# Successive swaps in a nanobody against a GIY-YIG domain-containing protein

The target is a GIY-YIG domain-containing protein from Archaeoglobales, and the sequence shown may be one domain of it.

Target sequence: MVKGRSYILVLKLDRESIVEVGALGKIVFKPGYYLYVGSAKVGVSRICRHFRREKKLKWHIDYLSVVAEPLHAYLFHREECDVAAMLAERFECIPRFGCSDCLCRSHLFYSAKLPTFHAPILRPEDCR

Starting nanobody sequence: EVQLVESGGGLVQAGGSLRLSCVASGITLSDSFVAWYRQPPGNERDWVATIFGSNSFSADSVKGRFTVSRDNAKNTLYLQMNSLEPEDTATYYCWDVDKDIWGQGTLVTVSS

Predicted structure:
């Protein structure tokens, strides 16, 4: 059976931004919604950290979160790369983002419209 | 040992109601992100509702009909199911996200 636990973090970017994302260099992010796939294996508290205003710039997603607002996260009982593959069928990706530990093309995807998923939702107010 | 045990399933006529229970041991449900899922015959598990802290959220397909709640003193999660339809026929499971533990499930059959 599938043993993975993963999440999709949805972020909103109100205007075009140029962000230096660690070793990936400068990336131009167009306005819209971004879908970041991460692992939930260490627990819900990892996801809740994305909603905090202050954080250290450690992961690729941390750099984007400086300019984009995290809205909520969806939880899945699926492997991280399986979720990324699902998103790749429908959404444009930002290549090599967040996938240094796997063989996926990317763990960050773009949508012009707010996407929704049929899955448990974790919201900022749930993380207090 | 961490364990979740569902109960309260059974046969009910369309339009009826049931209340399912999920009793936890080895964990404290008030600190847990817990979800109800259901598995219709021949299909994959499908998300129904979630509770974490004082907040809950239900899937659109059951919104207004199913309500999740928790009794912390009994370390028990409930799913109140009203206005049941044949499409609600499934085995219902509770899932603790952080421990990745499922119960054995309880069967709900809704007849016309």

Residues are numbered sequentially along each chain as shown, not by an antibody scheme. The structures and the binding effects reported here are all computed; however plausible, they are predictions, not measurements.

1. The first candidate makes one swap in CDR2 of the binder, G53→N. Summed up in a word, its predicted binding is better, and it becomes the working design. In the starting design, G53 has no lasting contact with the target. N53 forms a hydrogen bond to the backbone of the target's D126. The likely reason for the gain is that glycine has no side chain to offer, whereas asparagine brings a polar one to a polar site.

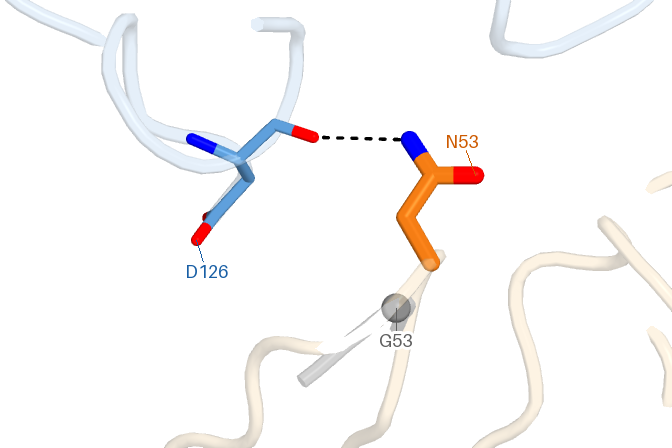
Close-up of G53→N, with the old side chain in gray, the new one in orange and the target's D126 in blue. These views use one predicted model apiece and draw its polar contacts as dashes; only those that persist from model to model count as bonds in the text.

2. The next candidate combines S30→N in CDR1 with N53→G and N55→Q in CDR2. The triple variant's predicted binding underperforms the working design by a wide margin, so none of the swaps is kept. Before the change, the binder's N53 bonds to the backbone of D126, N55 bonds to D126 and to the backbone of E125, and S30 touches nothing steadily. Afterwards the model finds no reliable placement for the binder. N53→G alone would merely restore the starting design, which trails by much less, so the other two swaps presumably share in the loss.

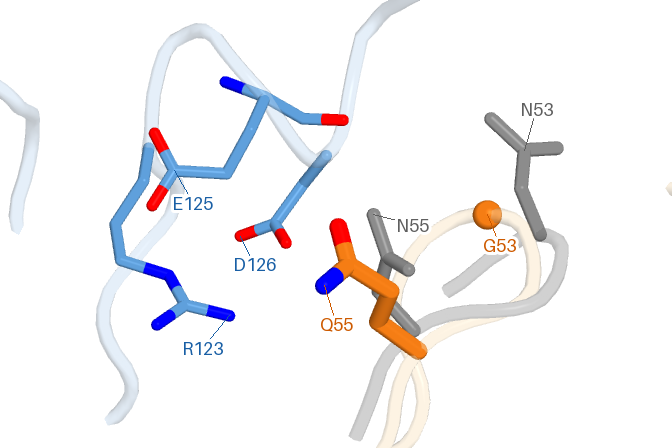
Close-up of N55→Q and N53→G, the variant laid onto the earlier design's pose, with the target's R123, E125 and D126.

3. This candidate pairs V34→L in CDR1 with V97→L in CDR3. Judged against the working design, its predicted hold on the target is neither firmer nor looser, and the working design stands. Residue 34 has no steady target contact as either valine or leucine. At position 97 the backbone hydrogen bond to the target's R5 survives, while the side chain exchanges V44 for L75; the binder's D98 also stops touching V44. Valine and leucine are both apolar and close in size, which probably explains why so little changes.

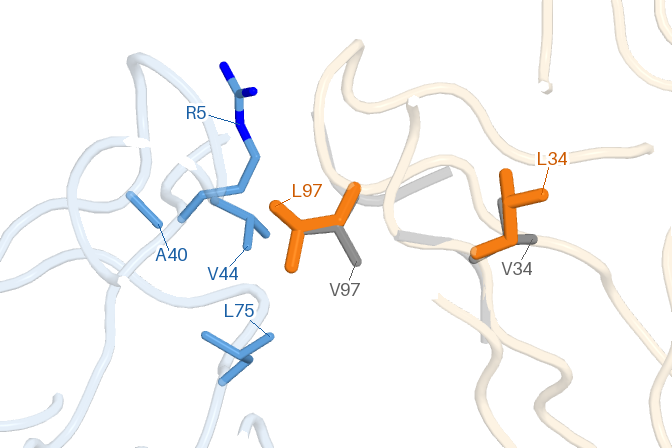
Close-up of V97→L and V34→L, with the target's R5, A40, V44 and L75.

4. A single CDR2 swap follows, F52→A. Flag on F52→A: possible affinity loss, and a large one by prediction; F52 is retained. In the working design F52 lies against the target's V44, L122 and D126. A52 makes only faint contact with R123 and D126, although the binder's V97 picks up L75. The inference is that alanine is too small to replace the apolar surface of the phenylalanine ring.

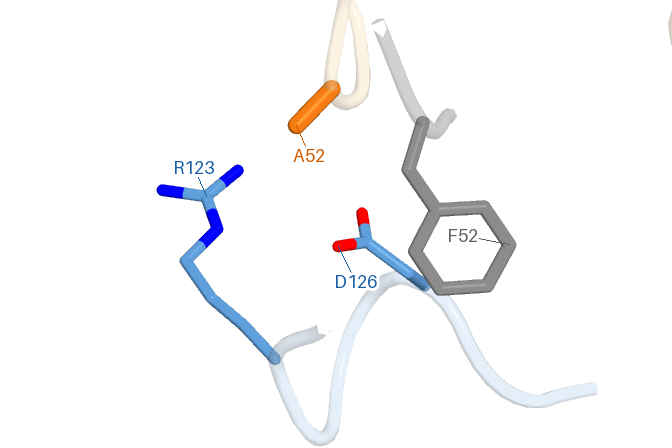
Close-up of F52→A, the old binder laid onto the new pose, with the target's R123 and D126.

5. Here F52→E is joined by S56→W, also in CDR2. In a word, the pair is predicted to be worse, and far worse at that, so the working design is unchanged. F52 had covered V44, L122 and D126, while S56 had only a marginal contact with R123. With both swaps in place, no trustworthy interface is predicted. A negative charge suits neither the apolar V44 and L122 nor the acidic D126, which may be part of the cause, but the effect of the tryptophan cannot be separated from it.

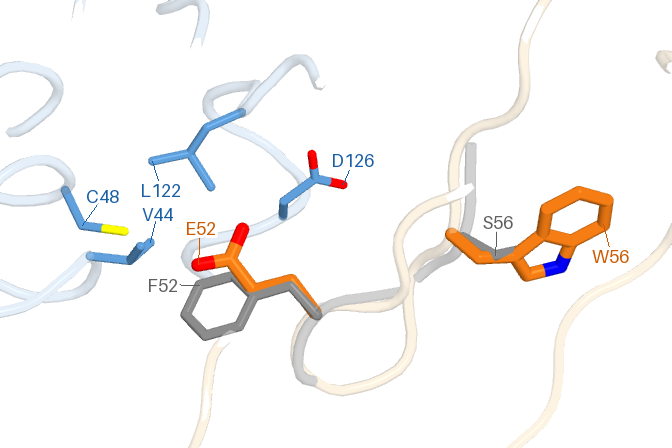
Close-up of F52→E and S56→W, the variant laid onto the earlier design's pose, with the target's V44, C48, L122 and D126.

6. The candidate D100→S changes one residue of CDR3. The variant's predicted binding to the target underperforms the working design, plainly though not drastically, and the swap is dropped. D100 rests against R5 and hydrogen-bonds to H77 of the target. S100 keeps the contact with R5 but loses the bond to H77. Elsewhere, the binder's Y37 gains H77 and D98 loses V44. The loss probably reflects a hydrogen bond given up with no new one from the serine.

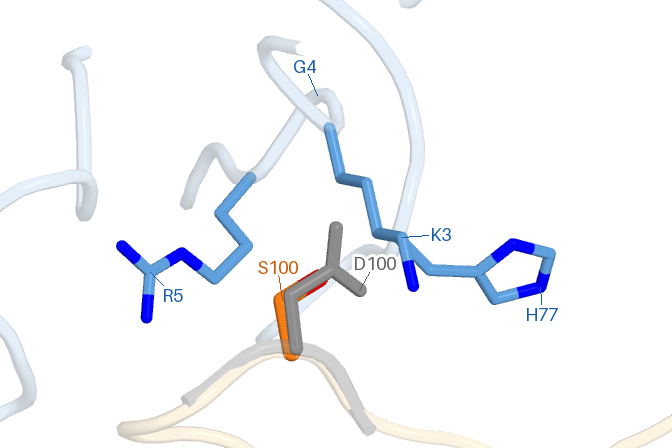
Close-up of D100→S, with the target's K3, G4, R5 and H77.

7. Two neighbors in CDR2 change together, S56→L and F57→Y. Judged against the working design, the variant's hold on the target is predicted to be neither firmer nor looser, and neither swap is carried forward. L56 has no steady contact, where S56 had only a marginal one with R123. Y57 keeps the phenylalanine's packing against I121 and R123 and adds contact with D126, including a hydrogen bond. The contacts do not explain why this addition brings no predicted gain.

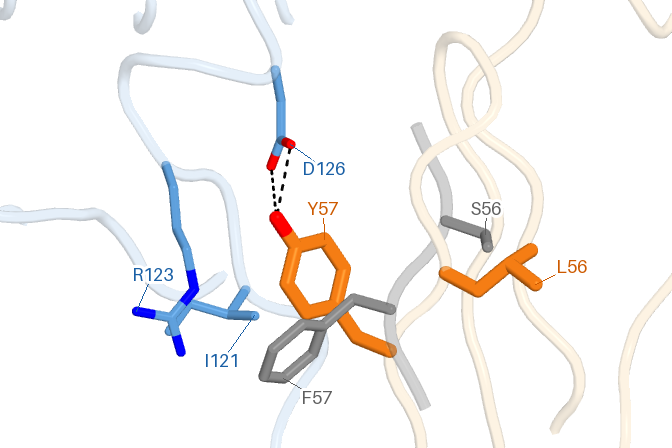
Close-up of F57→Y and S56→L, with the target's I121, R123 and D126.

8. This candidate carries N55→K and F57→L in CDR2 and D98→T in CDR3. Flag on the triple swap: possible affinity loss, predicted to be large; the working design remains. The three original residues do varied work. N55 bonds to D126 and to the backbone of E125, F57 covers I121 and R123, and D98 touches V44, bonding to its backbone, while its own backbone bonds to R5. No dependable pose remains after the change. Disturbing three contact sites at once is a likely cause, but the share of each swap is unknown.

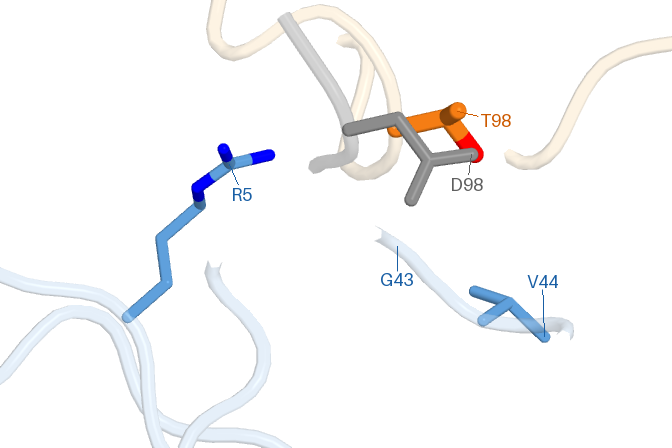
Close-up of D98→T, with the target's R5, G43 and V44.

9. Next, N55→D in CDR2 is combined with D100→G in CDR3. In a word, the pair is predicted to be worse, by a large margin, and the working design is kept. The change puts at risk N55's hydrogen bonds to D126 and the E125 backbone, along with D100's contact with R5 and bond to H77. The model no longer places the binder with any certainty. An acidic side chain at 55 would face the acidic D126, so repulsion is a plausible contributor, though glycine at 100 also removes a side chain.

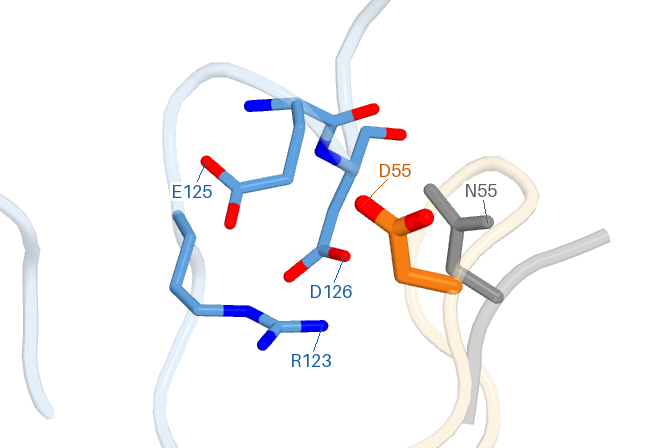
Close-up of N55→D, the variant laid onto the earlier design's pose, with the target's R123, E125 and D126.

10. The candidate N55→L tests that CDR2 position alone. The variant's predicted binding falls far below that of the working design, which is therefore unchanged. N55 supplies hydrogen bonds to D126 and to the backbone of E125; with L55, the interface is no longer confidently predicted. Since leucine's side chain is apolar and cannot form either bond, their loss is the probable reason.

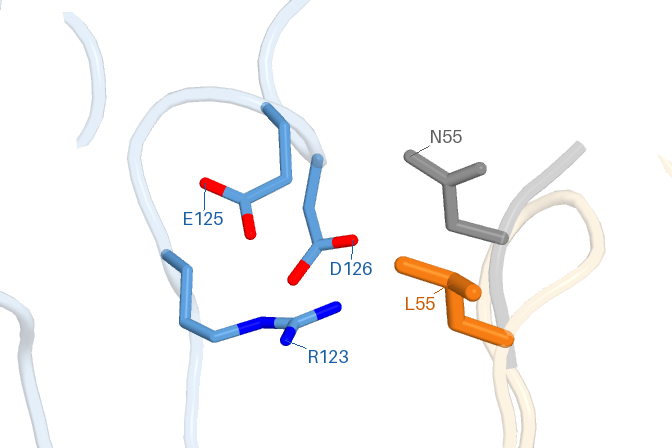
Close-up of N55→L, with the target's R123, E125 and D126.

11. Three swaps arrive together: N55→T and F57→I in CDR2, and D98→Q in CDR3. Judged against the working design, the variant's hold on the target is predicted to be much looser, and all three are set aside. As before, the working design relies on N55 at E125 and D126, on F57 at I121 and R123, and on D98 at R5 and V44. None of these contacts can be placed reliably in the variant. Threonine is polar but shorter than asparagine, and isoleucine lacks an aromatic ring; either could matter, and the result does not separate them from D98→Q.

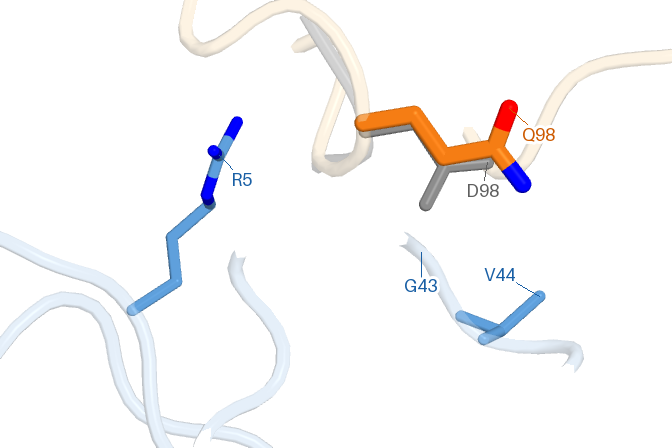
Close-up of D98→Q, with the target's R5, G43 and V44.

12. The candidate N55→Q is another single swap at the same CDR2 position. Flag on N55→Q: possible affinity loss, again predicted to be large, so N55 stays. Glutamine has the same amide group as asparagine on a side chain one carbon longer, yet the hydrogen bonds to D126 and the E125 backbone are no longer confidently predicted. The inference is that length matters here as well as polarity.

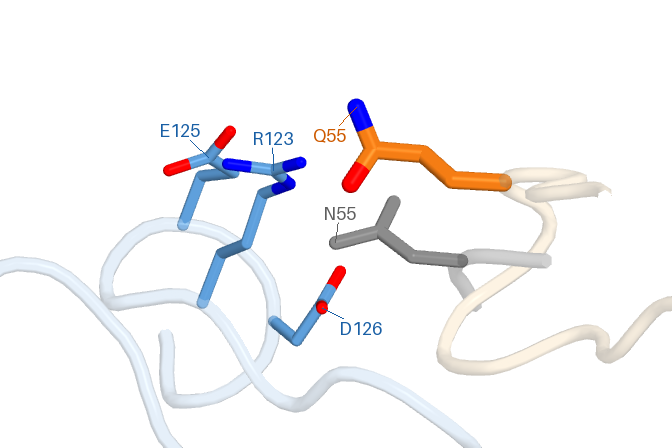
Close-up of N55→Q, with the target's R123, E125 and D126.

13. This candidate joins F57→Y in CDR2 to V97→F in CDR3. In a word, it is predicted to be better, and both swaps enter the working design. Y57 keeps I121 and R123 and adds packing and a hydrogen bond to D126. F97 retains the backbone bond to R5, while its side chain reaches R5, A40, G43, V44 and L75, where V97 touched only V44. The binder's F33 and D98 lose V44 in exchange. Phenylalanine's larger apolar surface is a likely source of the gain, especially as F57→Y brought none alongside S56→L, but neither swap is isolated.

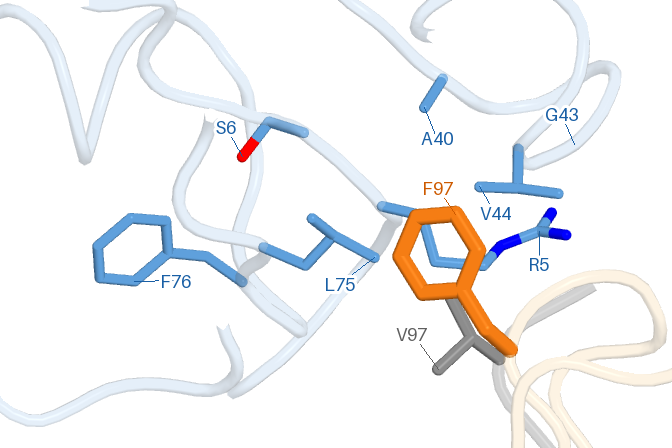
Close-up of V97→F, with the target's R5, S6, A40, G43, V44, L75 and F76.

14. In CDR3, D100→N is tried by itself. The variant's predicted binding parallels that of the working design, so the swap is not adopted. D100 touches R5 and bonds to H77; N100 still touches R5 but bonds to the backbone of K3 instead. Around it, the binder's F33 gains I121, and W95 trades R5 for F76, while F97 loses its backbone bond to R5. One hydrogen bond replacing another at position 100 may account for the even result.

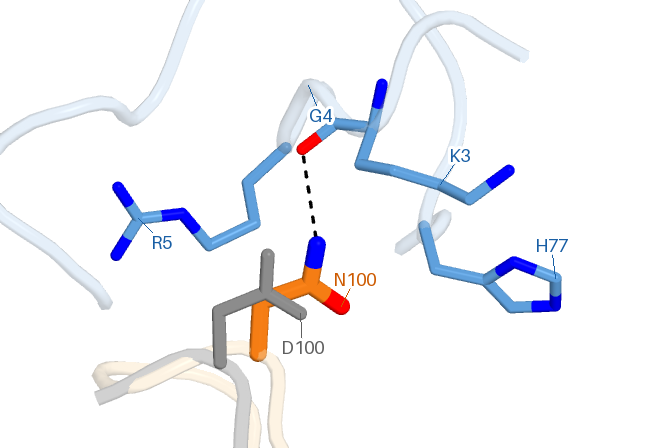
Close-up of D100→N, with the target's K3, G4, R5 and H77.

15. The next candidate combines F52→K in CDR2 with F97→L in CDR3. Judged against the working design, its predicted hold on the target is much looser, and neither swap is kept. K52 retains D126 but gives up V44 and L122. L97 keeps the backbone bond to R5 and touches L75 and P120, losing most of the surface covered by F97. D100 gains a salt bridge with R5, but N53 loses its bond to the D126 backbone, N55 its packing on D126, and F33 its contact with P120. Loss of aromatic surface at both sites is the likely common thread, with the shares unresolved.

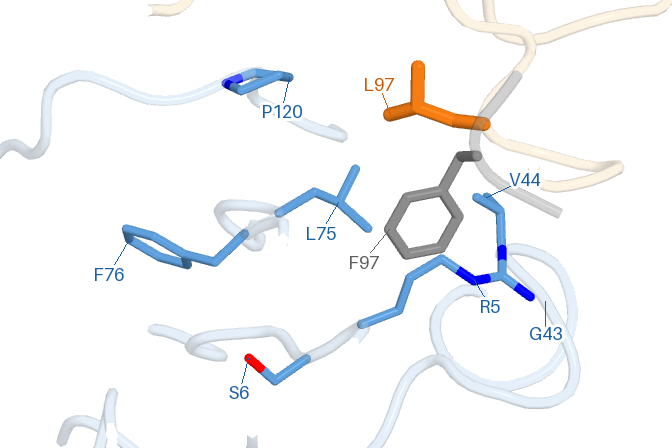
Close-up of F97→L, with the target's R5, S6, G43, V44, L75, F76 and P120.

16. Three swaps are made here: V34→L in CDR1, with W95→N and D100→N in CDR3. Flag on the trio: possible affinity gain, a plain one by prediction, and all three join the working design. W95 lies against R5 and H77, whereas N95 forms a hydrogen bond to H77. N100 keeps R5 but not the aspartate's bond to H77. L34 still has no steady contact. The binder's Y37 and F97 both gain H77, and F33 gains V44; Y37 loses P120 and F97 loses G43. The new polar contact at 95 may help, but W95→N is not tested alone.

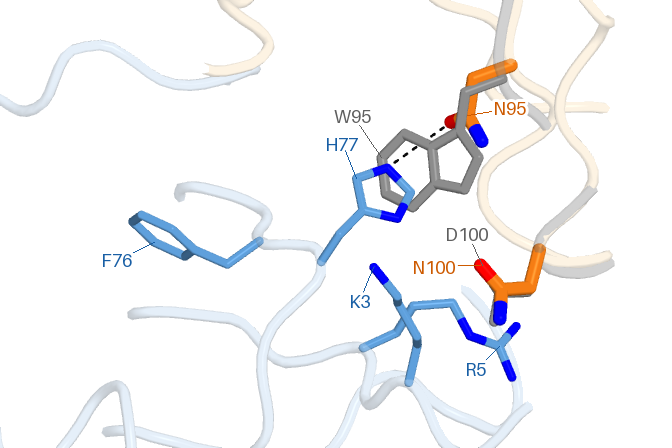
Close-up of D100→N and W95→N, with the target's K3, R5, F76 and H77.

17. This candidate pairs F52→Y in CDR2 with N100→S in CDR3. In a word, it is predicted to be neutral, and the working design is left as it is. Y52 touches the same V44, L122 and D126 as F52, and S100 still touches R5, as N100 does. Tyrosine preserves the aromatic ring, which probably explains why contact at 52 is maintained.

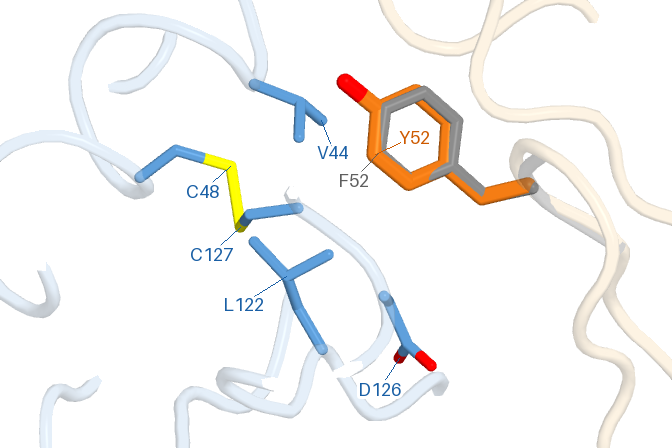
Close-up of F52→Y, with the target's V44, C48, L122, D126 and C127.

18. Here F33→N in CDR1 accompanies D98→H in CDR3. The double variant's predicted binding underperforms the working design by a wide margin, and both swaps are rejected. F33 covers V44, L75, P120 and L122, of which N33 keeps only L75. H98 retains the backbone bond to R5 but loses the side chain's bond to the V44 backbone and its contact with G43. A small polar residue is a poor substitute for an aromatic one on this largely apolar patch, a probable factor that cannot be separated from the change at 98.

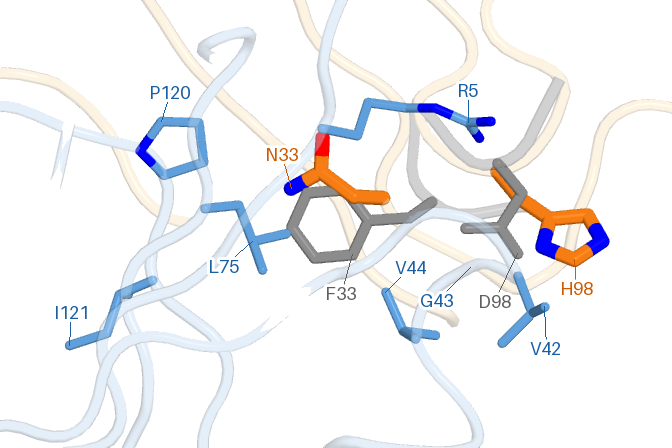
Close-up of F33→N and D98→H, with the target's R5, V42, G43, V44, L75, P120 and I121.

19. The candidate F52→R, A59→L changes two CDR2 positions. Judged against the working design, its hold on the target is predicted to be looser, plainly but not severely, and the working design stands. R52 keeps V44 and bonds to the backbone of D126, but loses L122. L59 packs against H118, which A59 scarcely reached. Meanwhile N53 loses its bond to the D126 backbone and N55 its packing on D126. The arginine's polar contact apparently does not make up for the lost apolar and neighboring contacts, though the swaps were made together.

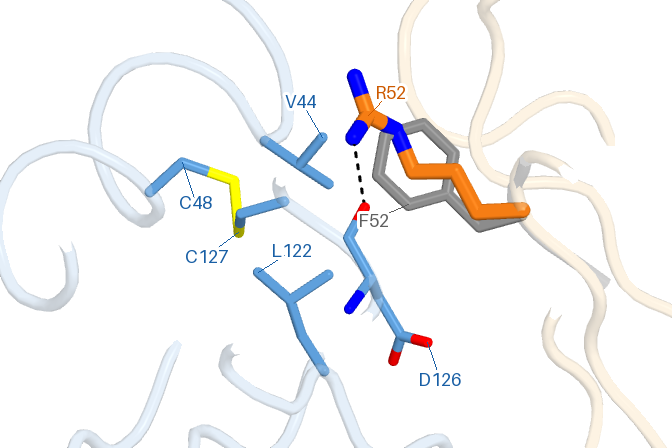
Close-up of F52→R, with the target's V44, C48, L122, D126 and C127.

The best design overall is the one from candidate 16. It differs from the start by V34→L, G53→N, F57→Y, W95→N, V97→F and D100→N, and its predicted binding is far better than the starting design's.

Final nanobody sequence: EVQLVESGGGLVQAGGSLRLSCVASGITLSDSFLAWYRQPPGNERDWVATIFNSNSYSADSVKGRFTVSRDNAKNTLYLQMNSLEPEDTATYYCNDFDKNIWGQGTLVTVSS

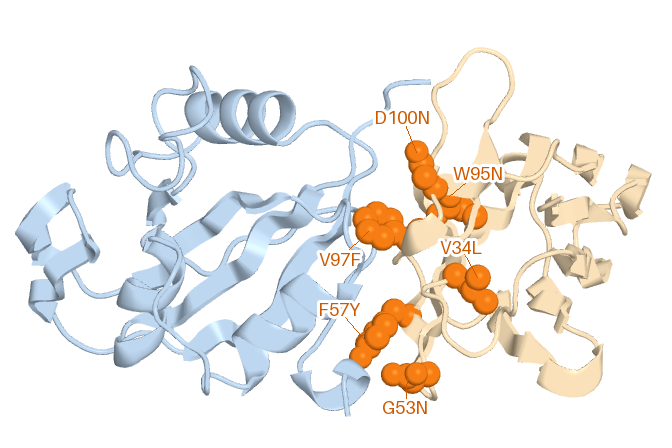
The whole final complex, target in pale blue and binder in pale orange, with the side chains that differ from the start as orange spheres.

## What this target wants from a binder

The predictions favor an aromatic core set against the target's apolar patch of V44, L75, P120 and L122. Position 52 is best supported: phenylalanine and tyrosine hold its contacts, alanine alone is far worse, and candidates with glutamate, lysine or arginine there also lose, though each carried a second swap. F33 seems to belong to the same core, but its only replacement, asparagine, came with a change at 98. At 97, phenylalanine covers more of the target than valine or leucine and appears in the improved designs, though never tested alone.

Around D126, the predictions favor short, exact polar groups. N55 is the least tolerant position: leucine and glutamine each fail alone, and every combination containing lysine, aspartate, threonine or glutamine there fares far worse. Asparagine at 53 helps by itself. Tyrosine at 57 adds a bond to D126, but its benefit is unproven.

Near R5 and H77, small polar side chains seem to serve. Asparagine at 95 can bond to H77, in a swap not isolated from its companions. Position 100 depends on its surroundings: asparagine matches aspartate, while serine costs binding in one design and not, alongside F52→Y, in another. D98 bonds to the V44 backbone and is best left alone, since all three candidates that changed it do far worse, always with other swaps present.

What the predictions advise against is shrinking or charging position 52, altering N55 even conservatively, and assuming that one more contact means tighter binding.